A minibinder for the helical face of FliT

The surface covered by the binder was a long, mostly helical face of the flagellar protein FliT from Petrotogaceae, where hydrophobic and aromatic side chains lay among charged ones. The binder had 71 residues and two helices.

Target sequence: MSEEKIEFLLSEIGNIENNLDNSLKNSDFEGFSKSLEERYLLLKQLEYYKTDPRVLEVVNSILKKDSARHDLIIDQINKLKVNQLQIQKSKKAMKNGYLKVEEGMRRHNINKSG

Starting binder: MKLKKLKKALEIWAAAILFVLDKFVSQHKGEPKPPKEIKEELIESLKKFKIFLEEYEKFEEEREKKKKKKK

Predicted structure:
Amino acid sequence: MSEEKIEFLLSEIGNIENNLDNSLKNSDFEGFSKSLEERYLLLKQLEYYKTDPRVLEVVNSILKKDSARHDLIIDQINKLKVNQLQIQKSKKAMKNGYLKVEEGMRRHNINKSG
Amino acid sequence: MKLKKLKKALEIWAAAILFVLDKFVSQHKGEPKPPKEIKEELIESLKKFKIFLEEYEKFEEEREKKKKKKK
Repeated sequence: MSEEKIEFLLSEIGNIENNLDNSLKNSDFEGFSKSLEERYLLLKQLEYYKTDPRVLEVVNSILKKDSARHDLIIDQINKLKVNQLQIQKSKKAMKNGYLKVEEGMRRHNINKSG
Repeated sequence: MKLKKLKKALEIWAAAILFVLDKFVSQHKGEPKPPKEIKEELIESLKKFKIFLEEYEKFEEEREKKKKKKK
């Protein structure tokens, strides 16, 4: 009877789903990647039972949870973008400071009034 | 270090979502293809993140070169 196999697979994928969330919470992208691989293998096995309403319900739940996980990844990406922009702004400010000093030196045209 | 692992994670994630949409969602709706909105929302965003991470890795490599010269 495949009933026990379906229940086992759904239980295993639930454990992996928890591991995914824990990995994201801790910024553990090695663990996140490993758990995604394990989830992918379980999803491939669940394909054989894809007409079962319980399997479809779990798969749809995963898609909803992945949307929330995507929001967490957005936060990480935005932090990197802010860091990149801060470094680029610091470089621009230093360059502008050098230009102001050179402009001050060129305003010493009093040699001609002498 | 961490960005390489995140990049790999995004690749696996996108492939798995595509698999799910192709195998489960199309059968759920009786359609041969998954809904366009789900595919575009998650998969396209993950592709954009991967592209940004590649760009950021090059940015970090340049920073590391400049830190070595400062020493």

All the structures and binding outcomes we will look at came from computation, and none was measured. In each round, a script made mutations in the binder, and the variant was compared with the incumbent, the best design up to that point.

Round 1. We began with Trp13Leu/Phe24Ala, both in the first helix. Trp13 lay among target Phe32, Leu36, Asp66, Arg69, His70 and Ile73, and Phe24 against target Leu46, Glu47, Lys50 and Val59. Per the model, the pair probably impaired recognition severely. No reliable complex emerged, perhaps because two large aromatic anchors had shrunk at once.

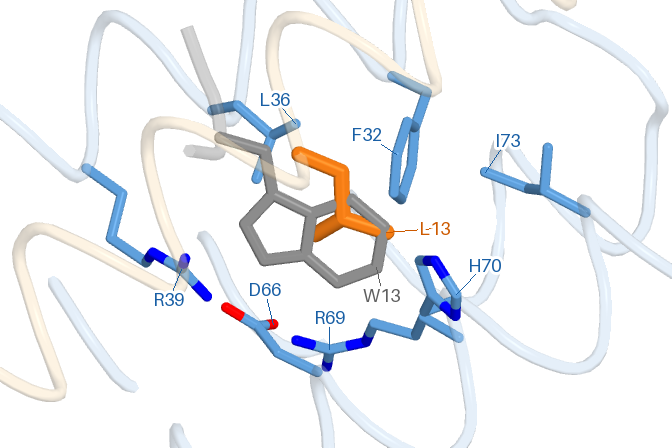
Trp13Leu, with the old side chain gray, the new one orange, and target residues including Phe32, Leu36 and His70 blue. The close-ups each come from a single predicted structure, whose polar contacts are dashed; the discussion ignores those that don't recur across predictions.

Round 2. Lys5Tyr/Lys8Arg changed the start of that helix, where Lys5 rested on target Phe29 and Glu30, and Lys8 grazed target Ser33. With these mutations, the binder was predicted to bind better, and it became the incumbent. Tyr5 kept the same partners, Arg8 formed a salt bridge with target Glu37, and binder Ile12 reached target Tyr40. Either the aromatic ring or the new charge pair could have helped.

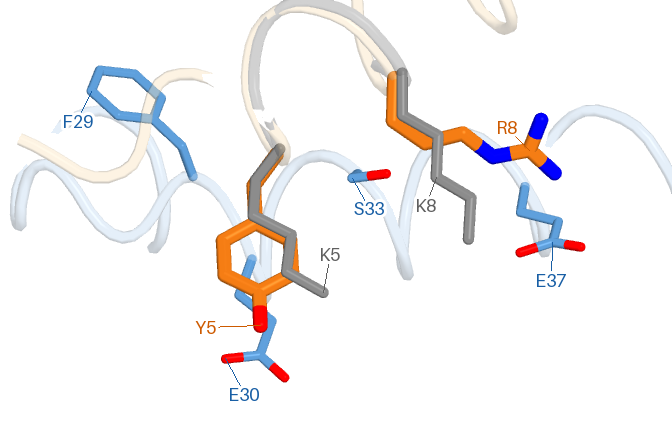
Lys5Tyr/Lys8Arg with target Phe29, Glu30, Ser33 and Glu37.

Round 3. Arg8Tyr/Phe52Met replaced that bridging arginine and a second-helix ring touching target Ile77, Leu80 and Lys81. The variant was predicted to stick far worse than the incumbent. The binder shifted, with Tyr8 hydrogen-bonding to target Glu37 and Met52 meeting target Ile74 and Ile77. A neutral hydrogen bond may have been a poor substitute for the salt bridge.

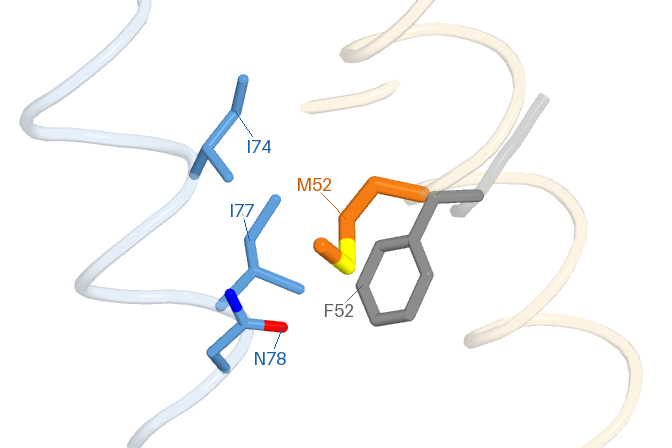
Phe52Met with target Ile74, Ile77 and Asn78, the old binder laid onto the new pose.

Round 4. Trp13Leu/Tyr56Phe returned to the tryptophan, which now also hydrogen-bonded to target Asp66. Tyr56, in the second helix, touched target Leu80 and Gln84 and hydrogen-bonded to target Asn83. Per the model, these mutations probably impaired recognition. Leu13 lost the hydrogen bond and target Ile73, while Phe56 held no lasting contact. Both replacements lacked a hydrogen-bond donor, which may have mattered.

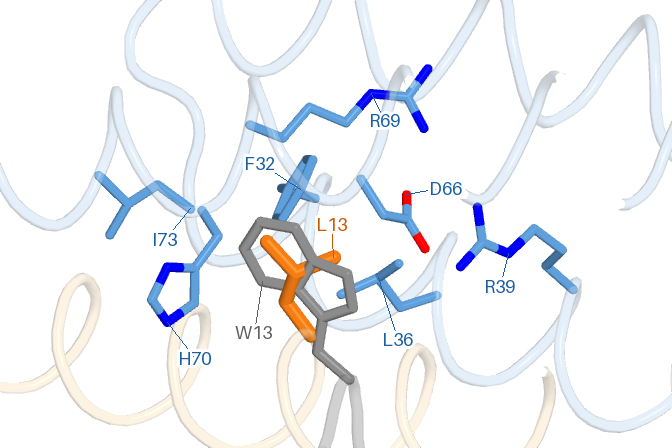
Trp13Leu with target Phe32, Leu36, Asp66, His70 and Ile73.

Round 5. Next came Phe19Leu/Glu60Trp. Phe19, in the first helix, covered target Tyr40, Leu43, Lys44 and Glu47, while Glu60, in the second, brushed target Asn83. With both made, the binder was expected to bind worse. Leu19 only skimmed target Tyr40, and Trp60 found target Ile87. That peripheral gain apparently could not repay the loss of a broad ring.

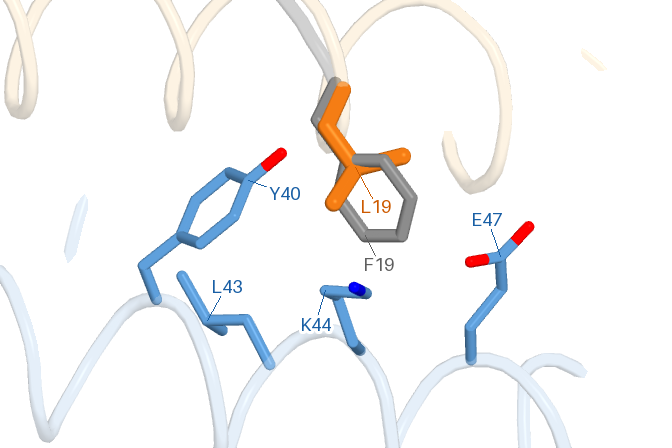
Phe19Leu with target Tyr40, Leu43, Lys44 and Glu47.

Round 6. Ala9Gly/Lys39Met altered a first-helix alanine against target Phe32 and Ser33, and a second-helix lysine against target Leu63. In the prediction, this binder stuck less well than the incumbent. It moved on the target, leaving Gly9 with faint contacts and Met39 with none that persisted. Glycine may have removed a snug methyl group and loosened the helix.

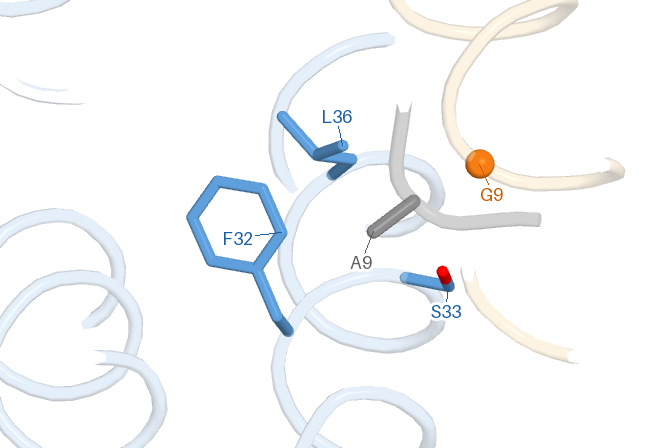
Ala9Gly with target Phe32, Ser33 and Leu36.

Round 7. In Lys2Arg/Phe52Glu, the lysine lay in the N-terminal loop without a regular partner, and the phenylalanine touched target Ile77, Leu80 and Lys81. Per the model, the pair probably enhanced recognition, and this became the incumbent. Arg2 lay against target Phe29 and Glu52 against target Ile74, while binder Ile38 and Leu42 gained target Leu63. Arginine's flat guanidinium group suits an aromatic neighbor, but neither mutation was tested alone.

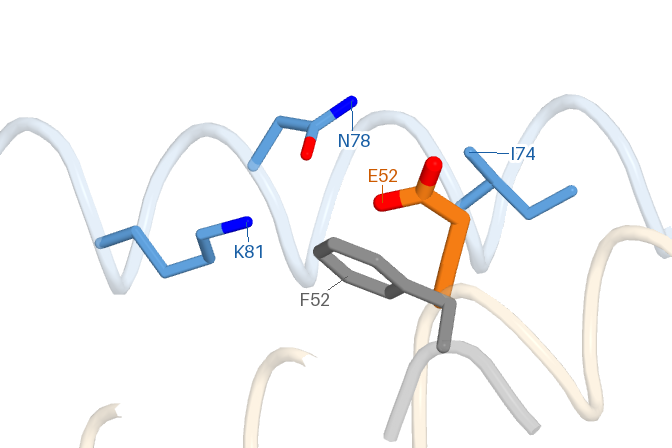
Phe52Glu with target Ile74, Asn78 and Lys81, the old binder laid onto the new pose.

Round 8. Phe24Ala/Pro32Leu changed the ring against target Leu46, Glu47, Lys50 and Val59, and a loop proline just reaching target Leu56. With these in place, the binder was predicted to bind far worse. The model could not place it with confidence. As in round 1, alanine presumably left a hydrophobic patch uncovered, though losing the proline could also have disturbed the loop.

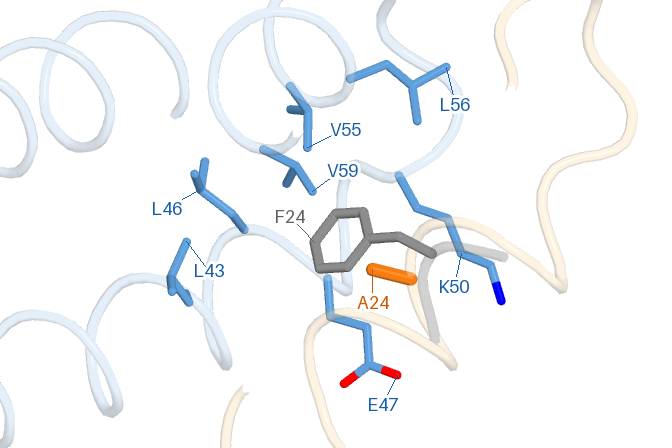
Phe24Ala with target Leu46, Glu47, Lys50 and Val59.

Round 9. Then came Ala9Phe/Arg63Gln. Ala9 touched target Phe32, and Arg63, late in the second helix, leaned on and hydrogen-bonded to target Gln84. The variant was computed to stick far worse than the incumbent. Its position was too uncertain to read contacts, but a phenyl ring may have crowded a space suited to a methyl group.

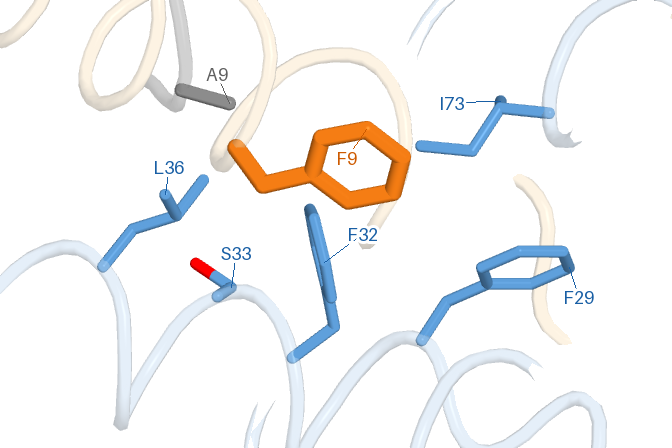
Ala9Phe with target Phe29, Phe32, Ser33, Leu36 and Ile73.

Round 10. Ile12Thr/Lys23Leu took two first-helix residues. Ile12 rested on target Leu36 and Glu37, while Lys23 lay along target Glu47 and made a backbone hydrogen bond with target Lys50. Per the model, recognition probably suffered greatly. No dependable arrangement was found. Threonine offered less hydrophobic surface, and leucine removed a positive charge beside a glutamate, so either could have hurt.

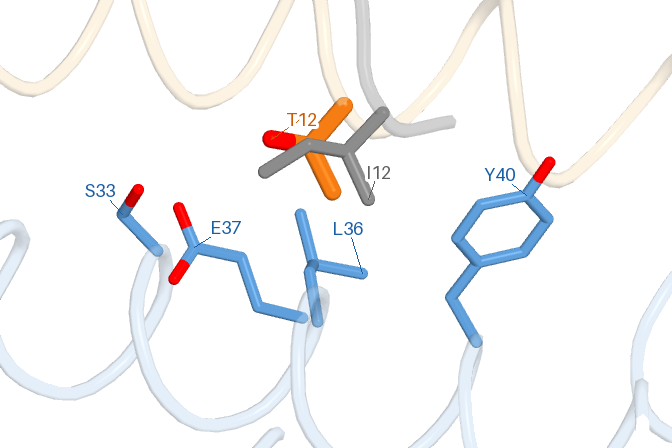
Ile12Thr with target Ser33, Leu36, Glu37 and Tyr40.

Round 11. In Gln27Arg/Leu46Phe, the loop glutamine grazed target Lys50, and the second-helix leucine met target His70 through side-chain contact and a backbone hydrogen bond. With both made, the binder was expected to bind about equally well, and the incumbent stayed. Arg27 had no stable partner, and Phe46 kept both interactions with target His70, which probably explained the tolerance.

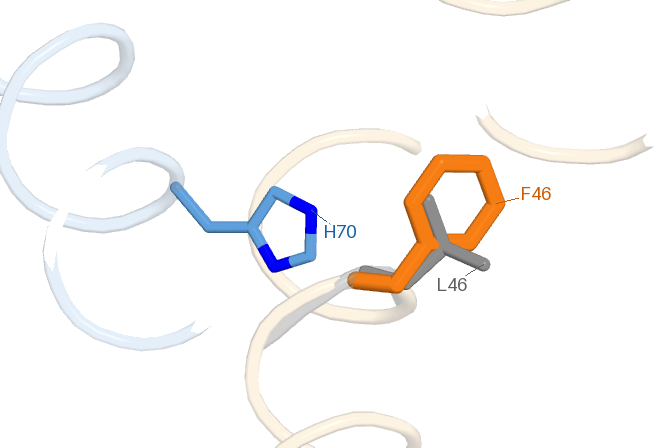
Leu46Phe with target His70.

Round 12. Ile12Ala/Gln27Leu revisited the isoleucine on target Leu36 and Glu37 and the glutamine near target Lys50. This binder was predicted to stick far worse than the incumbent. It had no trustworthy placement. Since Gln27 had contributed little contact, the shortened side chain at position 12 was the likelier cause.

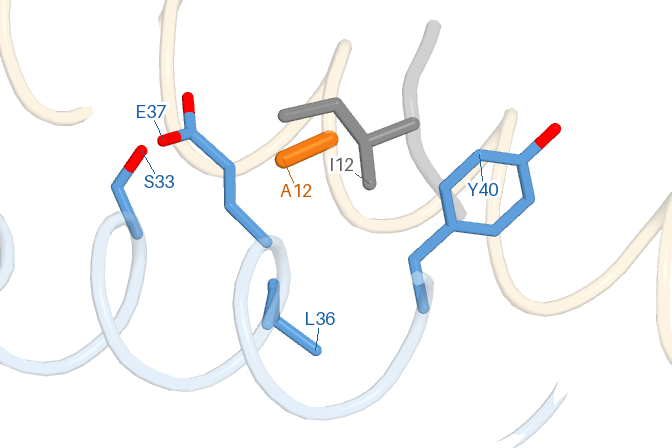
Ile12Ala with target Ser33, Leu36, Glu37 and Tyr40.

Round 13. Ala9Phe/His28Thr paired the alanine on target Phe32 with a loop histidine that had no consistent partner. Per the model, it probably impaired recognition sharply. Thr28 remained unengaged, while Phe9 reached target Phe29, Phe32, Ser33, Leu36 and Ile73. However, binder Leu6 lost target Phe29 and Ile73, suggesting that the ring won its contacts by displacing a neighbor.

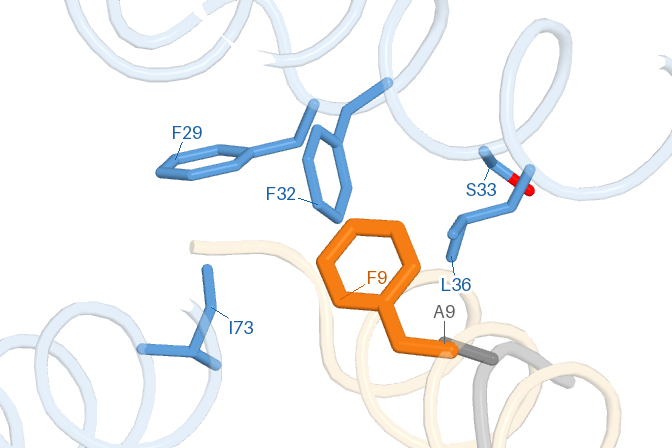
Ala9Phe with target Phe29, Phe32, Ser33, Leu36 and Ile73.

Round 14. Gln27Trp/Glu55Gly changed two marginal residues, the glutamine near target Lys50 and a second-helix glutamate brushing target Lys81. With these mutations, the binder was predicted to bind far worse. No convincing complex formed. The slight original contacts did not explain this, though glycine might have weakened the helix.

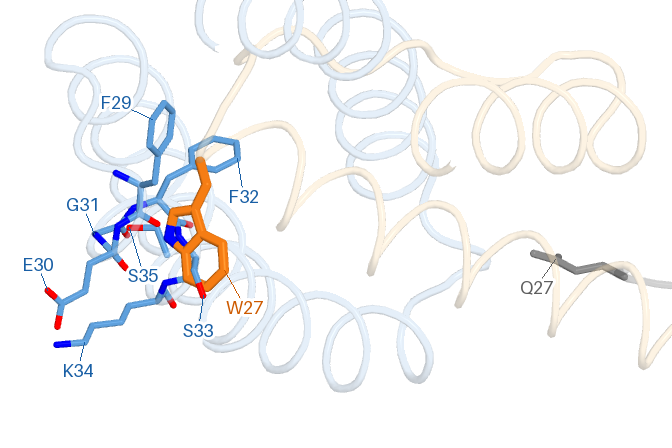
Gln27Trp with target Phe29 through Ser35, the variant laid onto the earlier design's pose.

Round 15. Tyr5Glu/Ala9Phe replaced the tyrosine on target Phe29 and Glu30 and the alanine on target Phe32. The modelled binder stuck far worse than the incumbent. Its placement was unresolved. Besides the possible crowding at position 9, Glu5 could have been repelled by target Glu30.

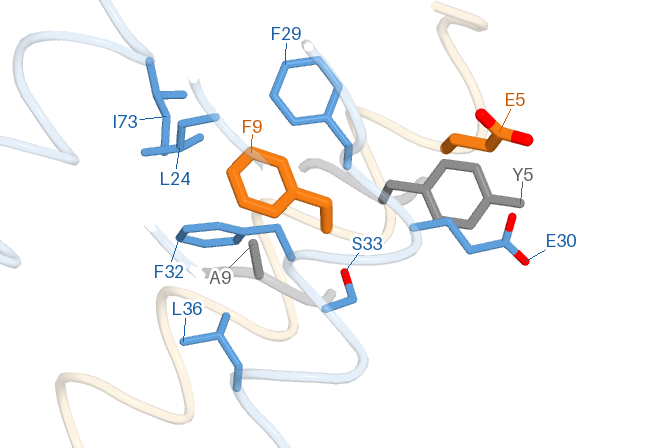
Tyr5Glu/Ala9Phe with target Phe29, Glu30, Phe32 and Leu36.

Round 16. Phe49Ala/Arg63Glu lay in the second helix, where Phe49 covered target Ile73, Ile74 and Ile77, and Arg63 hydrogen-bonded to target Gln84. Per the model, recognition was probably much impaired. Ala49 hardly reached the isoleucines, and Glu63 touched target Gln88 instead of Gln84. Losing hydrophobic cover and a hydrogen bond plausibly both contributed.

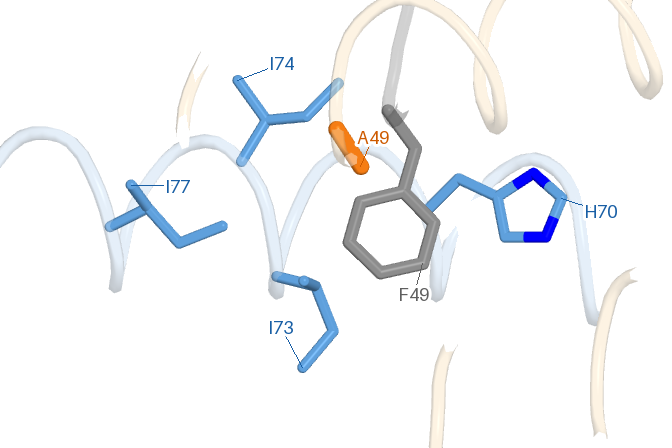
Phe49Ala with target His70, Ile73, Ile74 and Ile77.

Round 17. Ile12Leu/Leu42Phe changed the isoleucine on target Leu36 and Glu37, and a second-helix leucine that touched target Leu63 and Asp66 and made a backbone hydrogen bond with target Ser67. With both made, the binder was expected to bind far worse. Leu12 lost target Leu36. Phe42 met target Asp66 and His70, while binder Leu46 lost its hold on that histidine. Shape seemed to matter here, since both replacements were still hydrophobic.

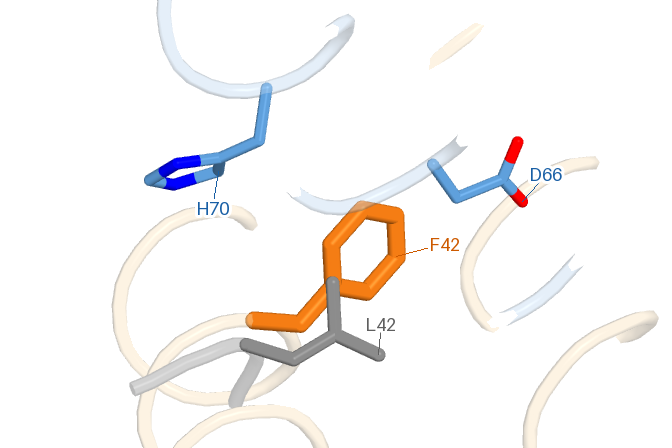
Leu42Phe with target Asp66 and His70, the old binder laid onto the new pose.

Round 18. In Ser45Val/Lys48Ile, the second-helix serine touched target Ser67 and hydrogen-bonded to target His70, while the lysine skimmed target Ile74. The variant was predicted to stick far worse than the incumbent. The model settled on no credible complex. Valine could not supply the serine's hydroxyl, and two beta-branched residues may have strained the helix.

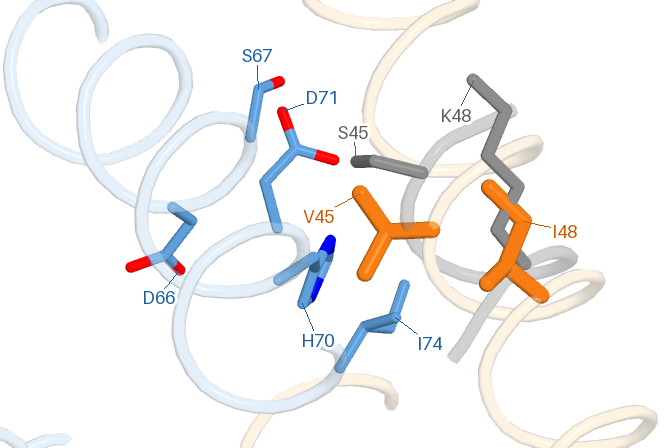
Ser45Val/Lys48Ile with target Ser67, His70 and Ile74, the variant laid onto the earlier design's pose.

The best design was therefore the one from round 7, carrying Lys2Arg/Lys5Tyr/Lys8Arg/Phe52Glu. It was predicted to bind far better than the start, with a confidently modelled interface.

Final binder: MRLKYLKRALEIWAAAILFVLDKFVSQHKGEPKPPKEIKEELIESLKKFKIELEEYEKFEEEREKKKKKKK

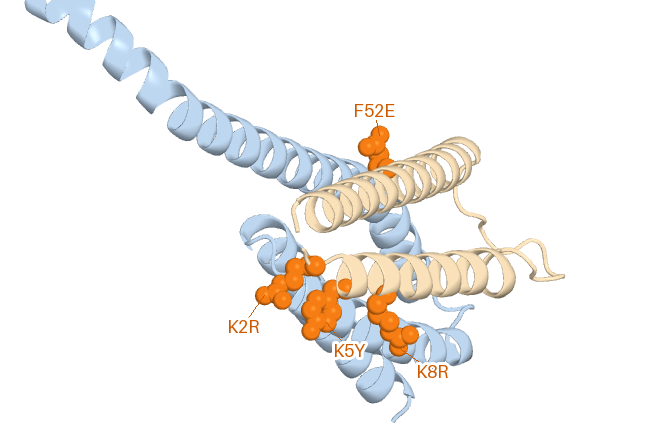
The final complex, with the target pale blue, the binder pale orange, and side chains that differ from the start as orange spheres.

So what did this target want? Because mutations came in pairs, the assignments remained inferences. The predictions favored aromatic anchors on the binder: Trp13 between target Phe32 and His70, Phe19 on target Tyr40, Phe24 by target Leu46 and Val59, and Phe49 over target Ile73, Ile74 and Ile77. Between them, they favored closely fitted smaller residues, namely Ala9, Ile12, Leu42 and a hydrogen-bonding Ser45. At the edges, they favored Arg2 and Tyr5 against target Phe29, Arg8 paired with target Glu37, and Arg63 bonded to target Gln84. Binder position 46 accepted leucine or phenylalanine, and position 52 did not need a ring. The changes to avoid, by these predictions, were shrinking the anchors, forcing a ring into position 9 or 42, reshaping Ile12, and putting glycine into either helix.